The target is a Staphylococcus linear amide C-N hydrolase: MCTSFTFTSQYDTTYLARTMDFAFELKAFPKVIPRNYQWETTYGKTFTFDYGFVGSAMKIDDVMFADGINEKGLSIAILNNNDFATYKPAPASHHINLGPESFIMWLLGTNASISHLKETIGNVRLIDEQNPVLGKTPAFHFIVTDQTGQSIVLVPNGGKLMLKDNPV

The starting design is a 65-residue minibinder: MEYDYILYVFYQKPGLAYLVLYNLKTKKQITVFLKNISKEELDKIVKKIKKKYKVEVDRFDDFFN

The two are predicted to dock like this:
């Protein structure tokens, strides 16, 4: 079970803590992605990342991040104890086509804040990929927080990420 | 020495930290994202964790370059 919560210290330090518990027995390890990292998606689109980030990664077939925070204070974690997420069966032109396991990589490497994300996320199309290790793609939801303290939940519906406010 | 946990500590000045507390027995972990934290405040948190738990600490500073 993946659970998250936030709190602020007496010195205005903001904490976001989460537990990580997946149905599969893969050990996560901390991994750093530097600024200007060259990344190619499964579907051939390339990115030069604007931001570096660190997170807990797993080696599935390729590297999959389960959570992370980038140098602008944008943070994200997978919530995988959910009944609903739907994806598209195939990529489409004029979209950022991603497997759901790659979404964190795109989000942290290319976005600075929730406000920035709202301008970019509409072109993201999540594709239901068969993963040799995971099999069927789990129903991933994502919790996102940024440096302003804003928090949202992203829910895949037909491959499109639907934004829900996360009232604390 | 036998540890109950591994604590990974990543700090990026001027105020970002990422901590992973990994339980060696249960194989579960807690991750903590810290914003607007000084190096001094982080050092105090790590010291408190070391006093409370038998933990091996692995620390990385200024790592996004």
């Amino acid at each position: 079970m993946c659970t998250s919560f936030t709190f602020t210290s007496q010195y205005d330090t903001t904490y976001l803590a989460r537990t990580m518990d997946f149905a599969f027995e893969l050990k996560a390890f901390p991994k750093v992605i530097p600024r200007n990292y060259q990344w190619e998606t499964t579907y051939g689109k390339t990115f030069t990342f604007d931001y570096g980030f660190v997170g807990s990664a797993m080696k599935i077939d390729d590297v999959m991040f389960a959570d992370g925070i980038n140098e602008k204070g944008l943070s994200i974690a997978i919530l995988n104890n959910n009944d609903f997420a739907t994806y598209k069966p195939a990529p489409a032109s004029h979209h950022i086509n991603l497997g759901p396991e790659s979404f964190i990589m795109w989000l942290l490497g290319t976005n600075a804040s929730i406000s920035h994300l709202k301008e970019t996320i509409g072109n993201v199309r999540l594709i239901d990929e068969q993963n040799p290790v995971l099999g069927k793609t789990p129903a991933f939801h994502f919790i996102v927080t940024d440096q302003t303290g804003q928090s949202i939940v992203l829910v895949p519906n037909g491959g499109k990420l639907m934004l829900k406010d996360n009232p604390v | 020495m036998e540890y109950d946990y591994i604590l990974y500590v990543f700090y990026q000045k001027p105020g970002l930290a990422y901590l992973v507390l990994y339980n060696l027995k249960t194989k579960k972990q807690i991750t903590v994202f810290l914003k607007n934290i000084s190096k001094e405040e982080l050092d105090k948190i790590v010291k408190k964790i070391k006093k409370k738990y038998k933990v091996e600490v692995d620390r990385f500073d200024d790592f996004f370059n």

The site is a largely hydrophobic surface of target strands and loops. The binder's third strand pairs with target Thr14 to Met20, while its first two strands and tail cover target Pro30, Val32, Val54 and Ile69. All structures and binding effects here are computed, with nothing measured.

Each step mutates the parent sequence, the best design so far, which stays unless a variant beats it. Mutated residues are always the binder's.

Step 1. Does p.Tyr18Gln + p.Gln29Leu + p.Ile30Glu + p.Ile37Ser hurt binding? Tyr18, on the second strand, packs against target Val54 and Ile69 and hydrogen-bonds to Ser56 and Asp67. Gln29 also bonds to target Ser56, Ile30 grazes Arg18, and Ile37 touches Thr13.

Prediction: Yes, binding suffers badly. The pose shifts, and the side-chain bonds from positions 18 and 29 to target Ser56 and Asp67 disappear. Losing tyrosine's ring and hydroxyl is a plausible cause, though not an isolated one.

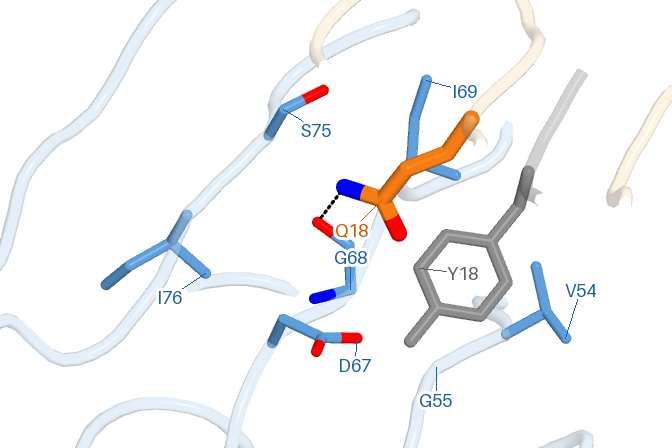
Binder p.Tyr18Gln near target Val54, Asp67 and Ile69, with the old side chain gray, the new one orange and target residues blue. Only one of the repeated predictions is pictured each time, with dashes for its possible hydrogen bonds; the discussion ignores those that don't recur across predictions.

Step 2. How does binding shift, if at all, with p.Leu16Phe + p.Phe63Tyr? Leu16, on the second strand, touches target Ile69 and Glu71; Phe63, in the tail, covers Val32 and Val54.

Prediction: It hardly shifts. Phe16 trades target Ile69 for Lys72, Gly73 and Gln147, and Tyr63 keeps the old contacts. Extra bulk apparently adds little.

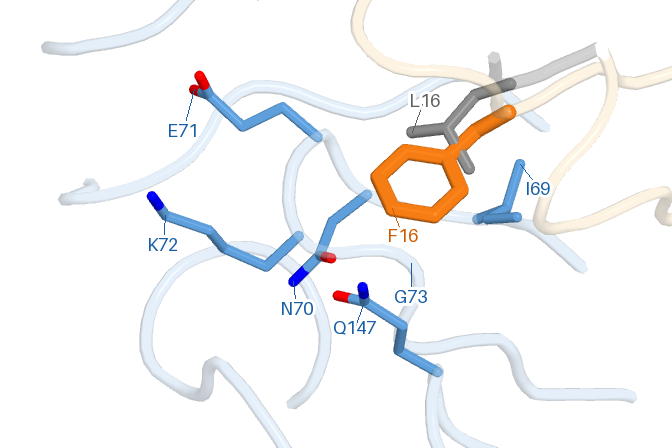
Binder p.Leu16Phe beside target Ile69, Glu71 and Gln147.

Step 3. What does p.Tyr22Glu + p.Phe63Leu do to affinity? Tyr22 rests on target Lys27, and Phe63 on Val32 and Val54.

Prediction: Affinity holds steady. Glu22 only brushes the target, and Leu63 retains just Val54, suggesting that neither ring is essential.

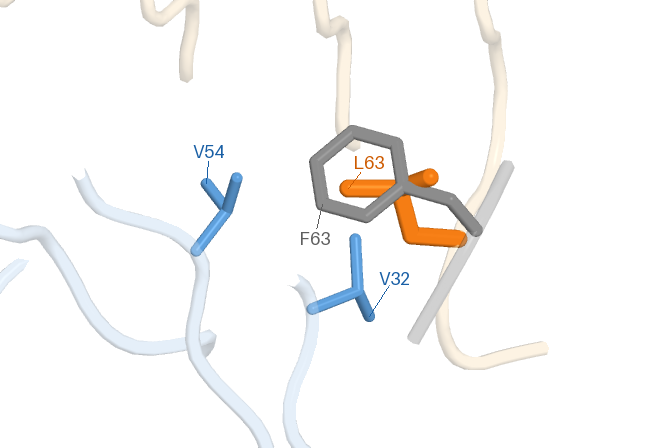
Binder p.Phe63Leu with target Val32 and Val54.

Step 4. Does p.Tyr22Ser + p.Gln29Val hold on more tightly? Tyr22 touches target Lys27; Gln29 pairs with Met20 and bonds to Ser56.

Prediction: Seemingly not; its grip stays similar. Ser22 makes no lasting contact and Val29 keeps only the backbone bond, which may be what matters there.

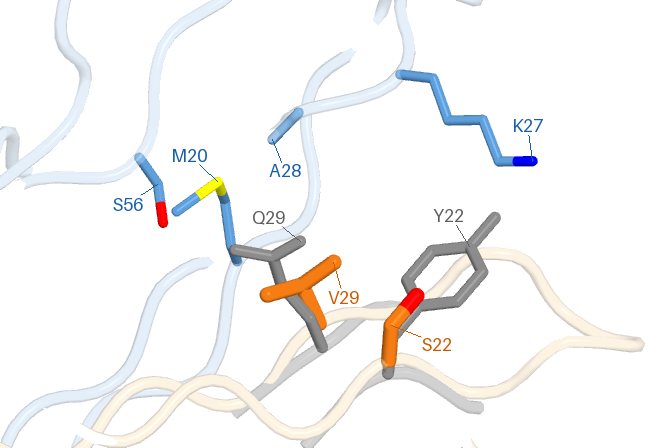
Binder p.Gln29Val and p.Tyr22Ser near target Met20, Lys27 and Ser56.

Step 5. Does p.Leu16Ile + p.Thr31Ser harm binding? Leu16 contacts target Ile69 and Glu71. Thr31, on the third strand, pairs with target Arg18 and both packs against and bonds to Asp67.

Prediction: No, it helps, and this becomes the parent sequence. Ile16 adds target Gly73, while Ser31 keeps both hydrogen bonds without pressing on Asp67. Isoleucine's preference for strands or removal of a crowded methyl could explain the gain.

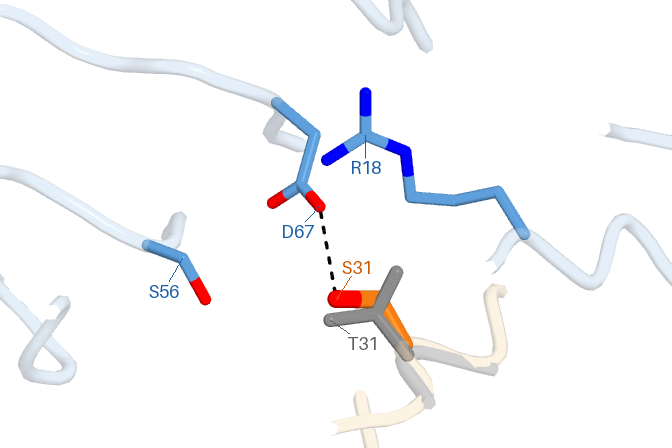
Binder p.Thr31Ser with target Arg18, Ser56 and Asp67.

Step 6. Which way, if any, does binding move with p.Gln12Leu? Gln12, on the first strand, only skims target Arg35.

Prediction: It moves upward, giving a new parent sequence. Leu12 nestles against target Val54, Ile69 and Asn70, and neighbouring binder Lys13 gains a salt bridge to target Glu71. This lone mutation probably helps by burying exposed hydrophobic surface.

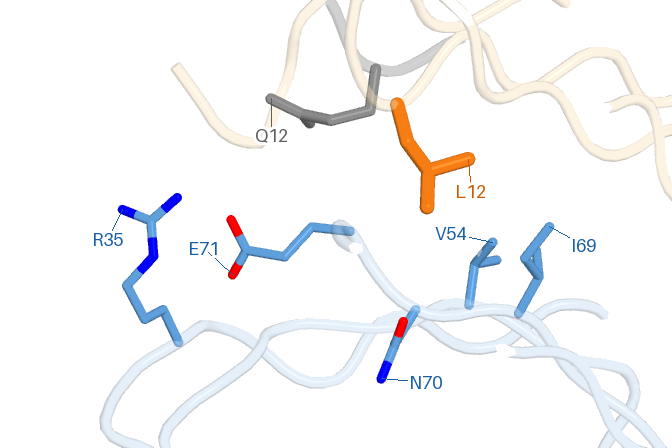
Binder p.Gln12Leu near target Val54, Ile69 and Asn70.

Step 7. What does p.Leu34Ser + p.Glu41Arg do to affinity? Leu34, on the third strand, lies against target Tyr15; Glu41, in the helix, bonds to Thr13.

Prediction: It lowers it. Ser34 still meets target Tyr15, and Arg41 leans on Tyr11 instead of bonding to Thr13. Less hydrophobic cover or the missing bond could be responsible.

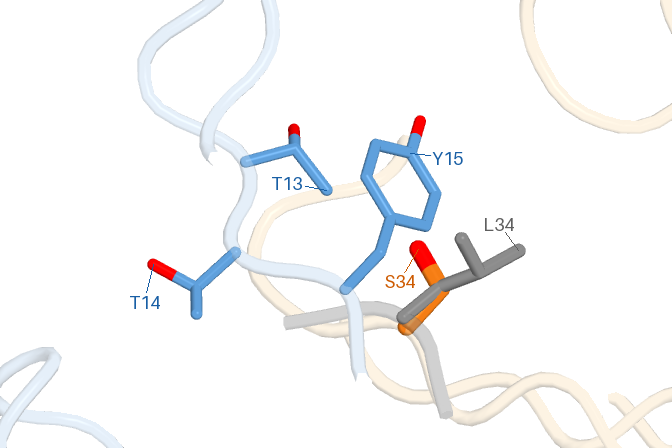
Binder p.Leu34Ser beside target Thr13, Thr14 and Tyr15.

Step 8. Does p.Ile37Val grip more tightly? Ile37, in a loop, touches target Thr13.

Prediction: Seemingly not; little changes. Valine keeps the contact, so the extra carbon appears dispensable.

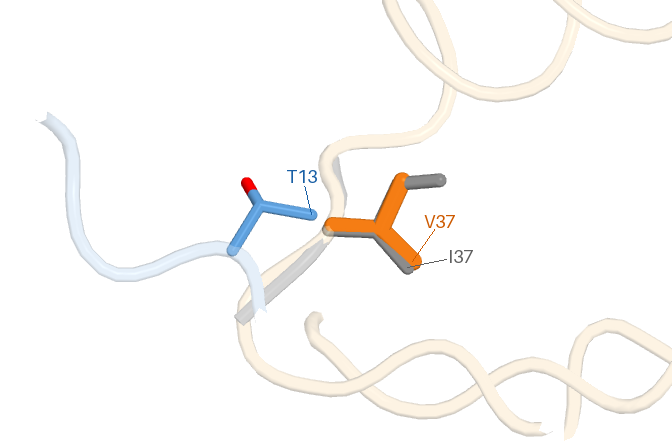
Binder p.Ile37Val with target Thr13.

Step 9. Does p.Ile16Leu + p.Phe33Val + p.Lys44Arg + p.Phe64Tyr hurt binding? Ile16 lies along target Ile69 and Glu71 to Gly73. Phe33, on the third strand, sits among target Leu16, Asp67, Gly68, Ile69 and Ser75. Lys44 has no steady partner, and Phe64 covers target Val32, Gly52, Phe53 and Glu71.

Prediction: Yes, severely. Val33 keeps its backbone bond but packs only against target Ile69, and Leu16 loses contacts. Arg44 stays free, while Tyr64 adds hydrogen bonds. The space vacated by Phe33 is the likeliest cause.

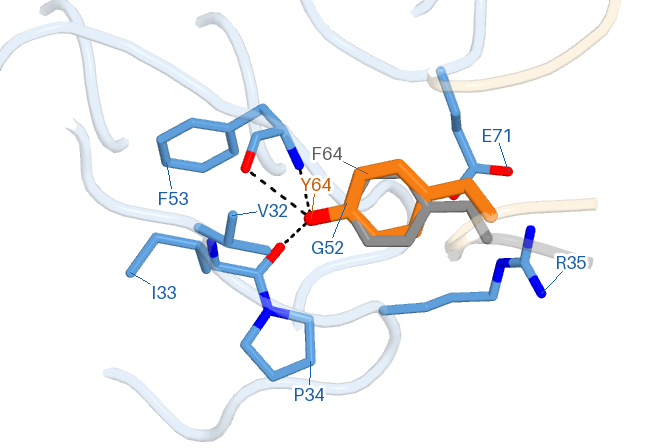
Binder p.Phe64Tyr among target Val32, Ile33, Phe53 and Glu71.

Step 10. How does binding respond to p.Lys13Asp + p.Gly15Lys + p.Ile16Arg + p.Lys35Leu? Lys13 forms a salt bridge with target Glu71, Gly15's backbone bonds to Gln147, and Ile16 packs against Ile69. Lys35, on the third strand, bonds to target Thr14, Ser75 and Thr145.

Prediction: It shifts downward. Asp13 and Lys15 lose contact, Arg16 trades target Ile69 for hydrogen bonds to Glu71 and Gln147, and Leu35 retains only its backbone bond. An acid near target Glu71, and a leucine unable to make side-chain hydrogen bonds, probably both fit poorly.

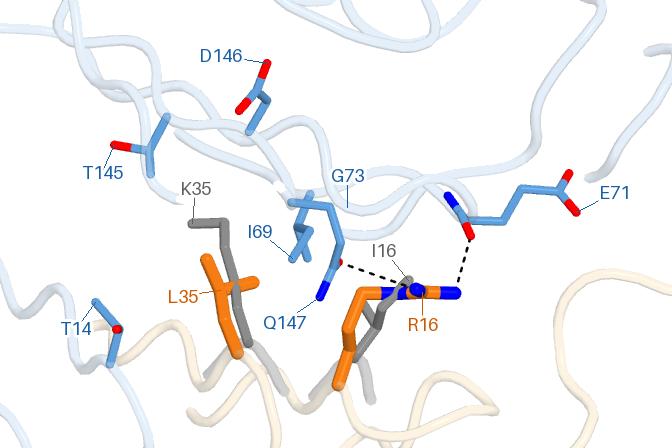
Binder p.Lys35Leu and p.Ile16Arg near target Glu71, Thr145 and Gln147.

Step 11. What does p.Tyr8Val + p.Phe10Ser + p.Phe64Glu + p.Asn65Glu do to affinity? Tyr8 and Phe10, on the first strand, cover target Pro30, with Phe10 also reaching Val54. Phe64 lies over target Val32 and Phe53, and Asn65 grazes Arg35.

Prediction: It lowers it sharply. Val8 still touches target Pro30 and Ser10 keeps Val54, but both glutamates disengage. Removing three rings likely uncovers too much hydrophobic surface.

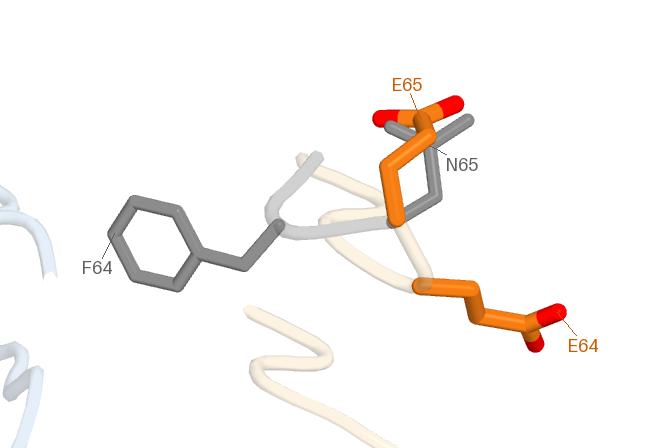
Binder p.Phe64Glu and p.Asn65Glu, with the old binder overlaid on the new pose and no target residue near enough to draw.

Step 12. Does p.Phe10Met + p.Ala17Arg + p.Tyr18Leu + p.Phe33Met hold on more tightly? Phe10 covers target Pro30 and Val54, Ala17 skims Ile69, and Tyr18 and Phe33 both meet Asp67 and Ile69.

Prediction: Seemingly not; its grip loosens greatly. The variant has no reliable modelled placement, so new contacts cannot explain the result. Losing three interface rings may contribute.

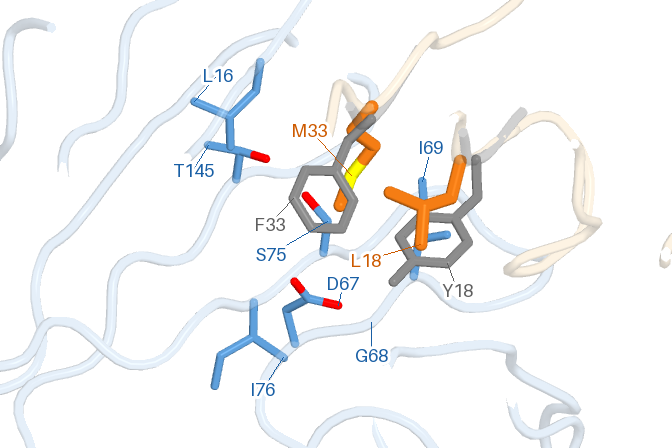
Binder p.Phe33Met and p.Tyr18Leu, overlaid on the earlier pose near target Leu16, Asp67 and Ile69.

Step 13. Does p.Phe10Trp + p.Leu12Ser + p.Ile37Ser + p.Ile45Val weaken binding? Phe10 and Leu12 share target Val54, Ile37 touches Thr13, and Ile45, in the helix, touches Tyr15.

Prediction: Yes, greatly. Trp10 keeps the old contacts, but Ser12 loses all of its own, Ser37 and Val45 scarcely reach the target, and binder Lys13's salt bridge goes. This fits the value of leucine seen in step 6.

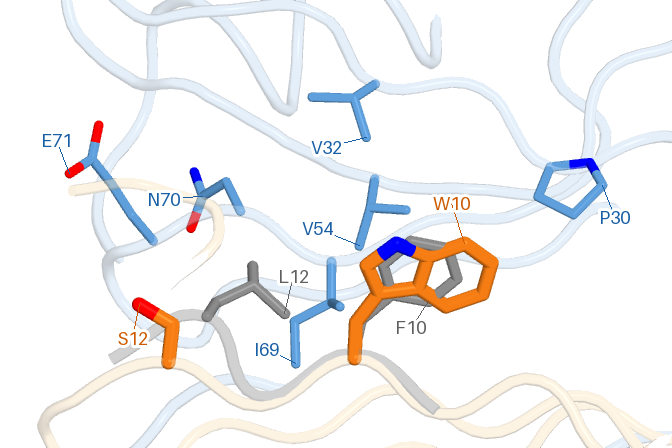
Binder p.Phe10Trp and p.Leu12Ser near target Pro30, Val54 and Ile69.

Step 14. How does binding shift, if at all, with p.Ile16Phe + p.Ile30Asp? Ile16 lines target Ile69 and Glu71 to Gly73; Ile30, on the third strand, grazes Arg18 and Thr19.

Prediction: It shifts far downward. Phe16 swaps target Glu71 for Gln147, Asp30 makes no lasting contact, and binder Leu12 loses target Ile69 and Asn70. Phe16 was tolerated in step 2, before Leu12 arrived, so it may now crowd that neighbour. Aspartate, a poor strand former, could also disturb the pairing strand.

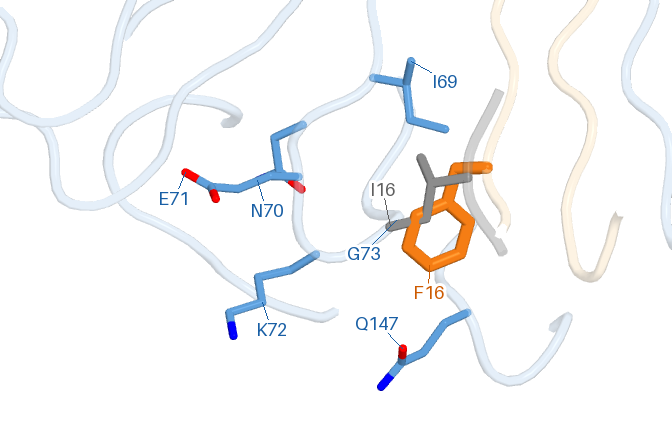
Binder p.Ile16Phe with target Ile69, Lys72 and Gln147.

Step 15. What does p.Tyr8Met + p.Ile16Tyr + p.Lys35Leu + p.Lys44Tyr do to affinity? Tyr8 touches target Pro30, Ile16 meets Ile69, Lys35 bonds to Thr14, Ser75 and Thr145, and Lys44 is free.

Prediction: It lowers it substantially. Met8 keeps its contact and Tyr44 brushes target Gln10. Tyr16 leaves target Ile69, as does binder Leu12, and Leu35 loses every hydrogen bond. Bulk at 16 and lost polarity at 35 are again plausible causes.

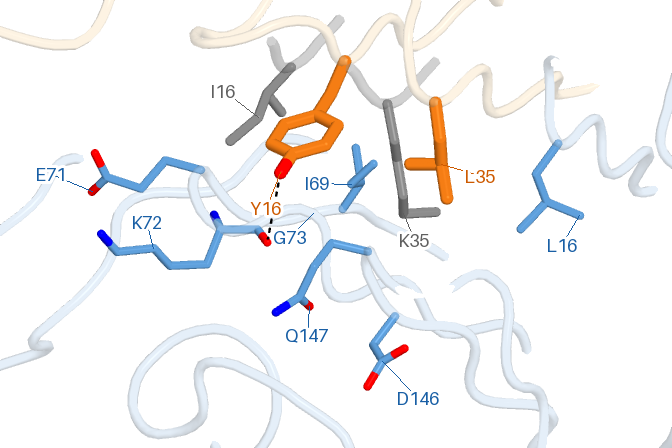
Binder p.Lys35Leu and p.Ile16Tyr near target Ile69, Lys72 and Gln147.

Step 16. Does p.Lys13Arg + p.Lys35Gln + p.Lys44Glu + p.Asp58Ile grip more tightly? Lys13 pairs with target Glu71, and Lys35 bonds to Thr14, Ser75 and Thr145. Lys44, in the helix, and Asp58, on the fourth strand, lack steady partners.

Prediction: Seemingly yes, and it becomes the parent sequence. Arg13 keeps the salt bridge despite nearby target Arg35 and Lys72. Gln35 bonds to target Thr145 and the Gly73 backbone, Glu44 gains bonds to Gln10 and Tyr11, and Ile58 stays clear. The new polar contacts may explain the gain, though no mutation is isolated.

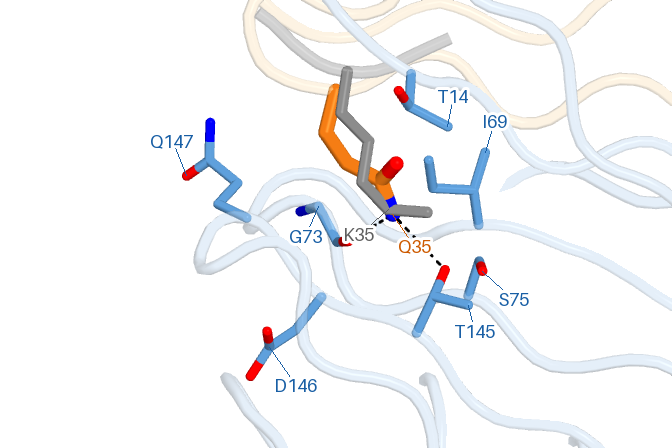
Binder p.Lys35Gln among target Gly73, Thr145 and Gln147.

The best design carries the mutations of steps 5, 6 and 16 and is predicted to bind far better than the start, with a confidently modelled interface: MEYDYILYVFYLRPGIAYLVLYNLKTKKQISVFLQNISKEELDEIVKKIKKKYKVEVIRFDDFFN

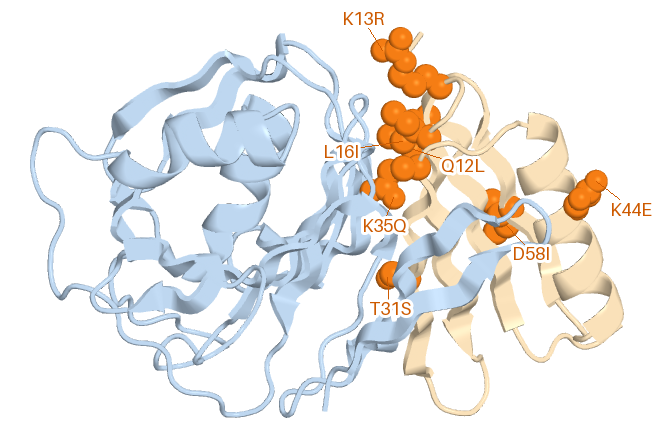
The final complex, with the target pale blue, the binder pale orange and side chains changed from the start as orange spheres.

The predictions favor a binder that pairs its third strand with the target and covers the hydrophobic surface alongside. Leu12, against target Val54 and Ile69, has the clearest individual support. Grouped mutations suggest keeping aromatic rings at binder positions 10, 18, 33 and 64, with Tyr18's hydroxyl reaching target Ser56 and Asp67, a compact isoleucine at 16, and hydrophobic residues at 34 and 37.

For polar contacts, they favor a positive residue at 13 facing target Glu71, serine at 31 for Asp67, glutamine at 35 for Thr145, and glutamates at 41 and 44 near Tyr11. Binder positions 22, 29 and 63 appear tolerant. The predictions argue against shrinking the central rings, placing a large residue at 16 alongside Leu12, leucine at 35, and acids at 13, 30 or 64.